The binder covered a mostly helical surface, edged by loops, on a DUF7673 domain-containing protein from Hyphomicrobiales. Aromatic and aliphatic side chains lay there among charged ones, and the binder, a 126-residue nanobody, met them mainly through CDR3 and CDR1.

Target: MDETTRAAFERLLTIARSDTGQSRRVADFILAWWNAMDLGGFDIADLFAVDEAIARDMATVFAYVASRPVAEYPEAYRTEIEDVIQQWRPDVWAKATEAV

Starting nanobody: QVQLVESGGGLVQAGGSLRLSCAVSGRLNPFDYVGWFRQAPGKEREFVATISWGDGSTLYADSVKGRFTISRDTAKNMVFLQMNSLKIEDTALYYCAVANPILNPNIPSPESYEYWGQGTQVTVSS

All structures and binding outcomes here were computational predictions, and none was measured. Numbering is sequential along each chain rather than by an antibody scheme. Each step made one substitution in the incumbent, the best design up to that point, and was compared with it.

## Step 1: Pro105 in CDR3

The substitution p.Pro105Ile was strongly disfavored by the calculation. The proline had rested against the target's Trp34 and Tyr73, whereas the variant could not be placed reliably. Isoleucine kept the hydrophobicity but gave up a ring that restrains the backbone and sits well on aromatic faces, either of which may have mattered.

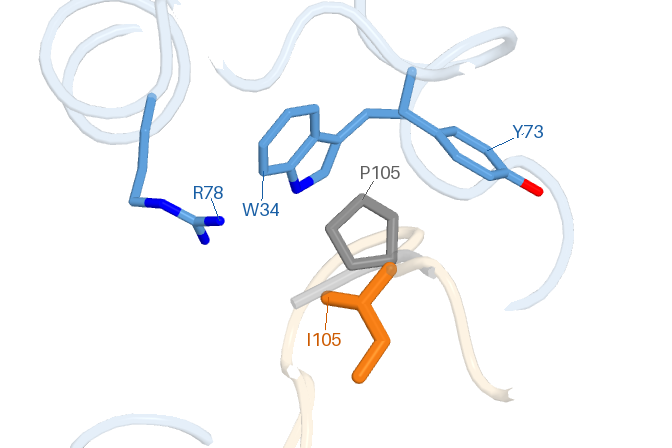
The p.Pro105Ile variant is overlaid on the incumbent's pose near Trp34, Tyr73 and Arg78, with the old side chain gray, the new one orange and target residues blue. Dashes in these pictures mark polar contacts in a single prediction; the text counts only contacts that most of the models share.

## Step 2: Asn106 in CDR3

Next door, p.Asn106Gln gave a far poorer predicted binder. Asparagine had lain against the target's Tyr73, and with glutamine the binding mode became uncertain. Both carry an amide, so the extra methylene perhaps spoiled the fit or the local shape of the loop.

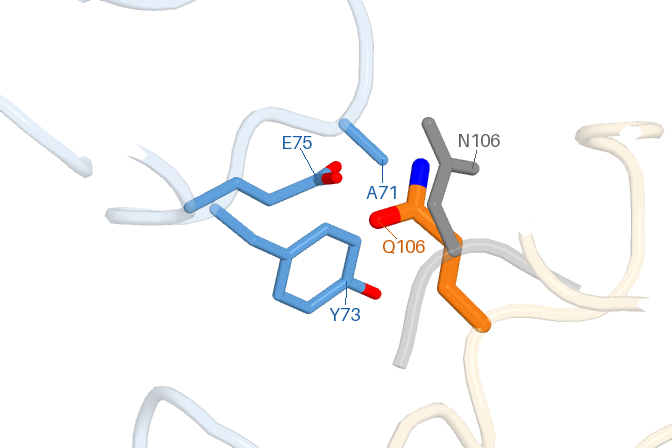
The p.Asn106Gln variant is superimposed on the incumbent's pose beside target Ala71, Tyr73 and Glu75.

## Step 3: Phe31 in CDR1

The p.Phe31Ile variant underperformed badly in silico. The phenyl ring had covered the target's Lys95 and Ala96, and no dependable complex emerged without it. A shorter, branched side chain probably could not supply the same broad, flat surface.

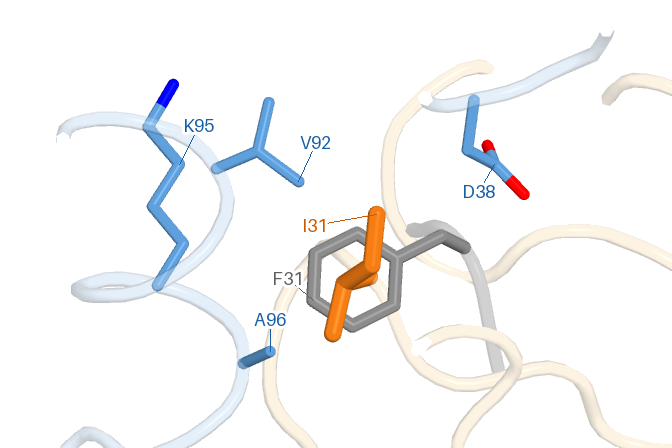
The p.Phe31Ile substitution is shown with target Asp38, Val92, Lys95 and Ala96.

## Step 4: Asn104 in CDR3

The substitution p.Asn104Tyr was predicted to be helpful, and the variant became the incumbent. Asparagine had hydrogen-bonded to the target's Arg78, while tyrosine lay against that residue instead. The binder's Leu103 also gained contact with the target's Glu82. Aromatic rings pair well with arginine through stacking and cation–π attraction, which may have more than repaid the lost hydrogen bond.

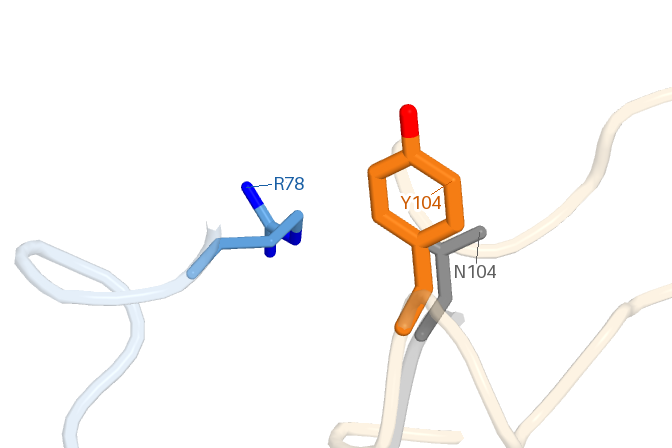
The p.Asn104Tyr substitution is shown beside target Arg78.

## Step 5: Phe31 in CDR1

With p.Phe31Lys, the design was markedly inferior by the score. The ring's contacts with the target's Lys95 and Ala96 gave way to an ill-defined pose. Lysine removed the aromatic surface and may also have brought a positive charge close to Lys95.

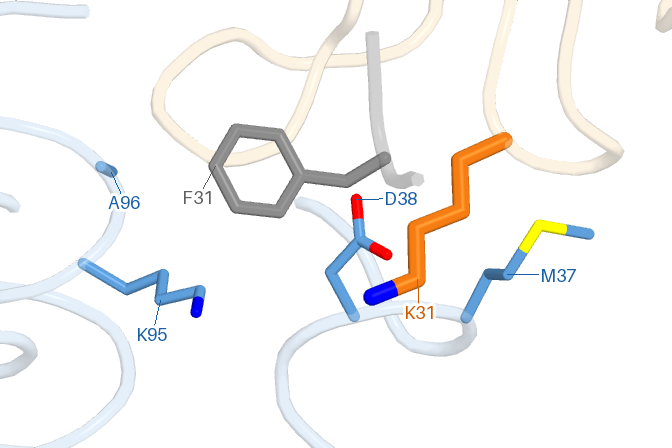
Target Met37, Asp38, Lys95 and Ala96 are drawn around p.Phe31Lys.

## Step 6: Ile102 in CDR3

The calculation heavily disfavored p.Ile102Leu. Isoleucine had nestled among the target's Asp38, Leu39, Ile85, Val92 and Ala96, with its backbone hydrogen-bonded to Trp34. The leucine variant had no trustworthy placement. Since these side chains are isomers, moving the branch point probably disturbed a closely fitted, largely hydrophobic pocket.

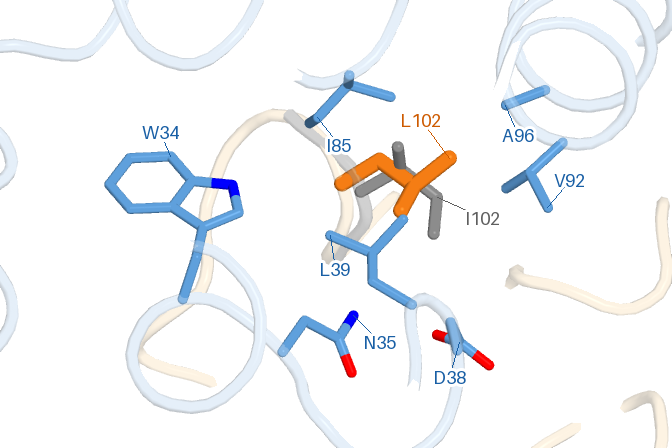
The p.Ile102Leu substitution is shown among target Trp34, Asn35, Asp38, Leu39, Ile85, Val92 and Ala96.

## Step 7: Leu103 in CDR3

The substitution p.Leu103Pro was predicted to be very harmful. Leucine had touched the target's Glu82 and Trp93 and made a backbone hydrogen bond to Arg78, but the variant's position remained unresolved. Proline has less reach and restricts the backbone, so it could have upset both the packing and the geometry of that bond.

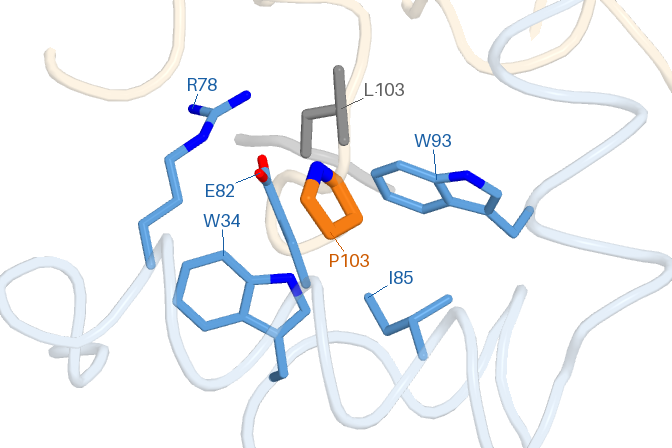
Target Trp34, Arg78, Glu82, Ile85 and Trp93 surround p.Leu103Pro.

## Step 8: Phe31 in CDR1

The p.Phe31Tyr variant outperformed the incumbent in silico and replaced it, carrying binder Tyr104 along. Tyrosine kept phenylalanine's contacts with the target's Lys95 and Ala96 and extended to Asp38 and Val92. The hydroxyl plausibly lengthened the ring's reach and suited the polar edge of this patch, although no new hydrogen bond was identified.

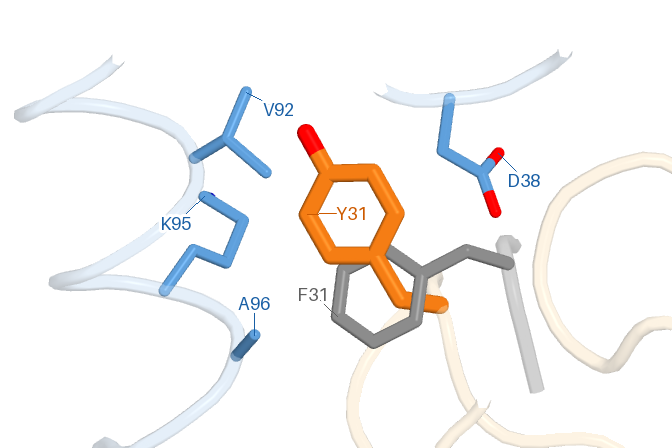
The p.Phe31Tyr substitution is shown with target Asp38, Val92, Lys95 and Ala96.

## Step 9: Tyr104 in CDR3

The substitution p.Tyr104Phe was predicted to be harmless, with about the same outcome as the incumbent, so tyrosine stayed. Both rings lay against the target's Arg78. The ring therefore seemed to do the work here, with little contribution from the hydroxyl.

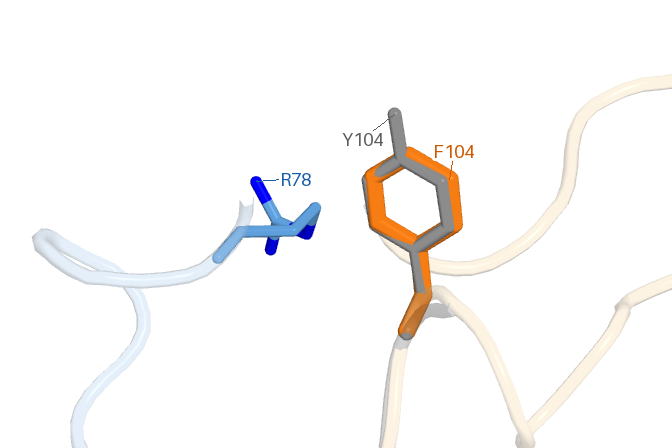
The p.Tyr104Phe substitution is shown beside target Arg78.

## Step 10: Tyr104 in CDR3

A much poorer predicted binder resulted from p.Tyr104Gln. Glutamine still touched the target's Arg78, as tyrosine had, and the binder's Asn29 gained contact with the target's Ala96. Those contacts did not explain the size of the loss. A flexible amide was presumably a poor stand-in for a ring, and it did not recover the starting asparagine's hydrogen bond.

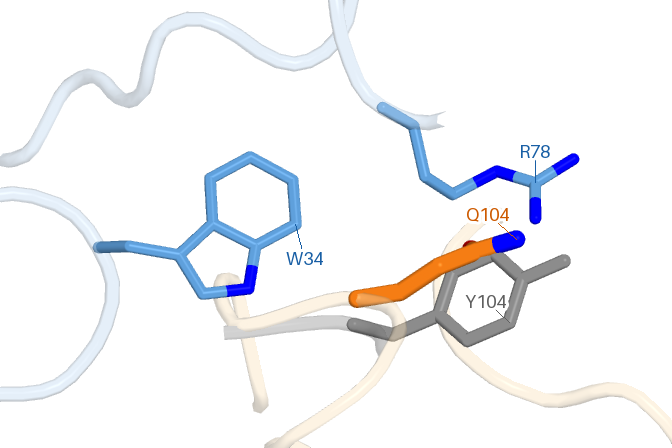
Target Trp34 and Arg78 are drawn near p.Tyr104Gln.

## Step 11: Ile102 in CDR3

The p.Ile102Tyr variant was far inferior by the score. Isoleucine had occupied the pocket around the target's Leu39, Ile85 and Val92, and with tyrosine no convincing arrangement was found. A bulky ring with a polar tip was probably a poor match for a site that had not accommodated even leucine.

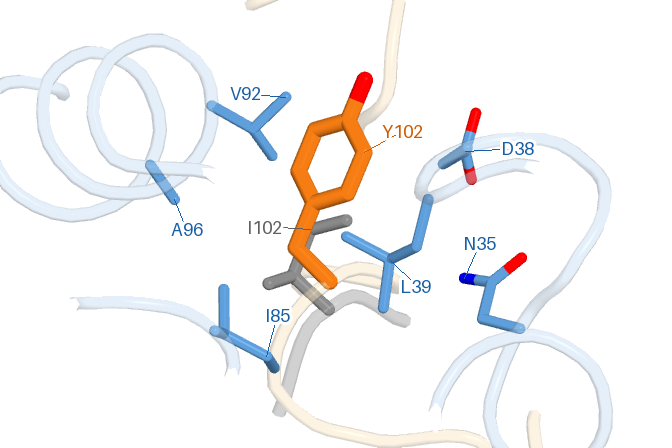
The p.Ile102Tyr substitution is shown among target Asn35, Asp38, Leu39, Ile85, Val92 and Ala96.

## Step 12: Pro105 in CDR3

In silico, p.Pro105Phe underperformed by a wide margin. Proline's seat against the target's Trp34 and Tyr73 gave way to an uncertain pose, even though phenylalanine can pair with other aromatics. Together with the isoleucine result, this suggested a need for proline's compactness or backbone restraint.

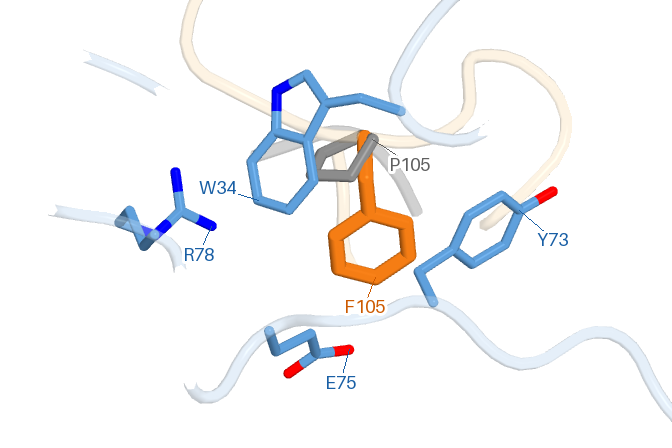
Target Trp34, Tyr73, Glu75 and Arg78 are drawn around p.Pro105Phe.

## Step 13: Tyr31 in CDR1

The substitution p.Tyr31Val was sharply disfavored by the calculation. Tyrosine had spanned the target's Asp38, Val92, Lys95 and Ala96, whereas the valine variant could not be positioned with any assurance. Like isoleucine, valine was probably too short and the wrong shape to cover this patch.

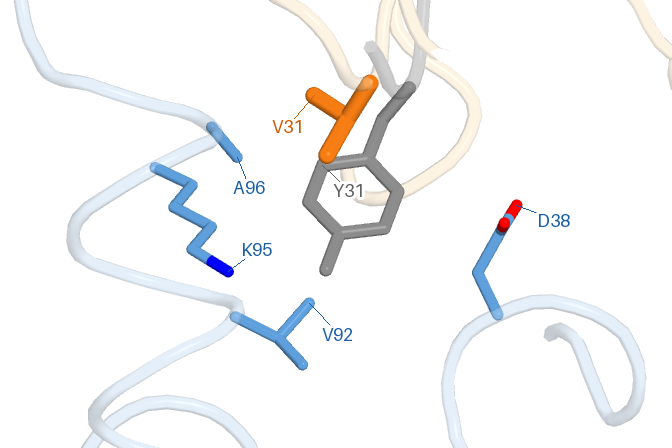
The p.Tyr31Val substitution is shown with target Asp38, Val92, Lys95 and Ala96.

## Step 14: Tyr31 in CDR1

The p.Tyr31Arg substitution was predicted to be severely harmful. Tyrosine's contacts from the target's Asp38 across to Ala96 were replaced by no reliable binding mode. Arginine had the length and could in principle have paired with Asp38, but like lysine it lacked an aromatic ring and risked repulsion from Lys95.

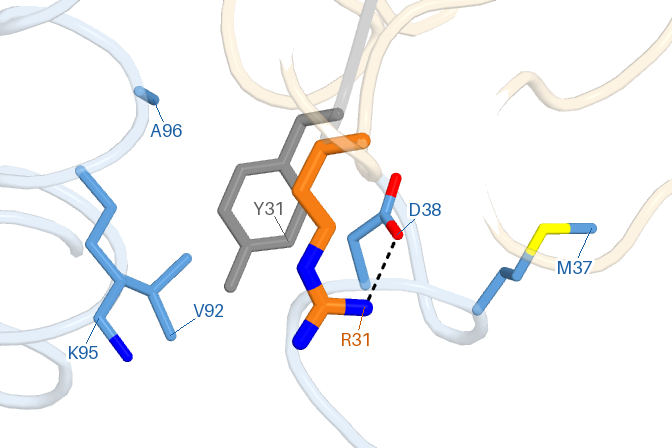
Target Met37, Asp38, Val92, Lys95 and Ala96 surround p.Tyr31Arg.

## Step 15: Pro101 in CDR3

With p.Pro101Ala, the design was superior by the score and became the incumbent, retaining binder Tyr31 and Tyr104. Alanine made the same backbone hydrogen bond to the target's Asn35 as proline had, so the contacts did not account for the gain. Removing the ring may have let the loop settle more comfortably beside the binder's Ile102.

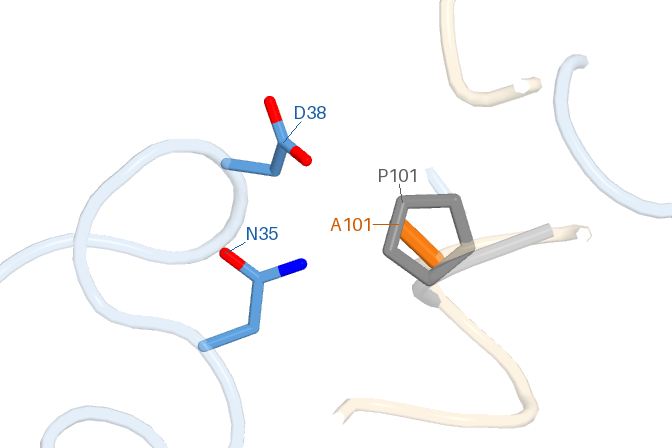
The p.Pro101Ala substitution is shown near target Asn35 and Asp38.

## Step 16: Tyr104 in CDR3

The p.Tyr104Arg variant was a poorer predicted binder, and tyrosine was kept. Arginine preserved the contact with the target's Arg78 but brought two positive charges close together. Repulsion and loss of the ring probably both contributed. The setback was smaller than with glutamine, perhaps because flat guanidinium groups can still stack.

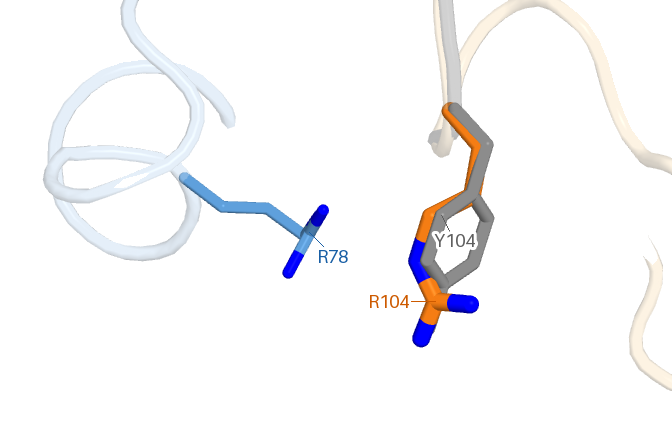
The p.Tyr104Arg substitution is shown beside target Arg78.

## The resulting design

The best design overall came from step 15 and combined p.Phe31Tyr, p.Pro101Ala and p.Asn104Tyr. It was a far better predicted binder than the starting nanobody, and its interface was modelled with confidence.

Final nanobody: QVQLVESGGGLVQAGGSLRLSCAVSGRLNPYDYVGWFRQAPGKEREFVATISWGDGSTLYADSVKGRFTISRDTAKNMVFLQMNSLKIEDTALYYCAVANAILYPNIPSPESYEYWGQGTQVTVSS

In this model, the binder's Arg27 touched the target's Glu98. Binder Asn29 lay against target Lys95 and Ala96, and both it and binder Asn100 hydrogen-bonded to the Ala96 backbone.

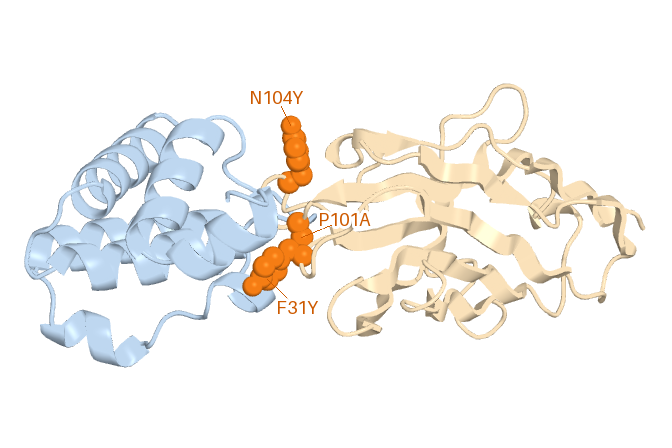
The whole final complex is shown with the target pale blue, the binder pale orange and the side chains that differ from the start as orange spheres.

## What this target wants

The predictions favored an interface carried by binder residues 101 to 106 in CDR3, supported by position 31 in CDR1. At its center, they favored Ile102 in the pocket lined by the target's Leu39, Ile85 and Val92, and Leu103 against the target's Glu82 and Trp93. The backbone of binder residues 101 to 103 hydrogen-bonded to target Asn35, Trp34 and Arg78, with alanine preferred over proline at 101. Binder Pro105 and Asn106 were best left in place against target Tyr73.

Aromatic rings were favored at two binder positions. At 31, tyrosine was preferred to phenylalanine over the target's Asp38, Val92, Lys95 and Ala96, while at 104 either ring suited the target's Arg78.

The calculations argued against branched aliphatic or basic side chains at 31, glutamine or arginine at 104, proline at 103, and larger hydrophobic residues at 105. Even conservative changes, to leucine at 102 or glutamine at 106, carried large predicted penalties, suggesting that this surface depended on precise shape as well as chemical class.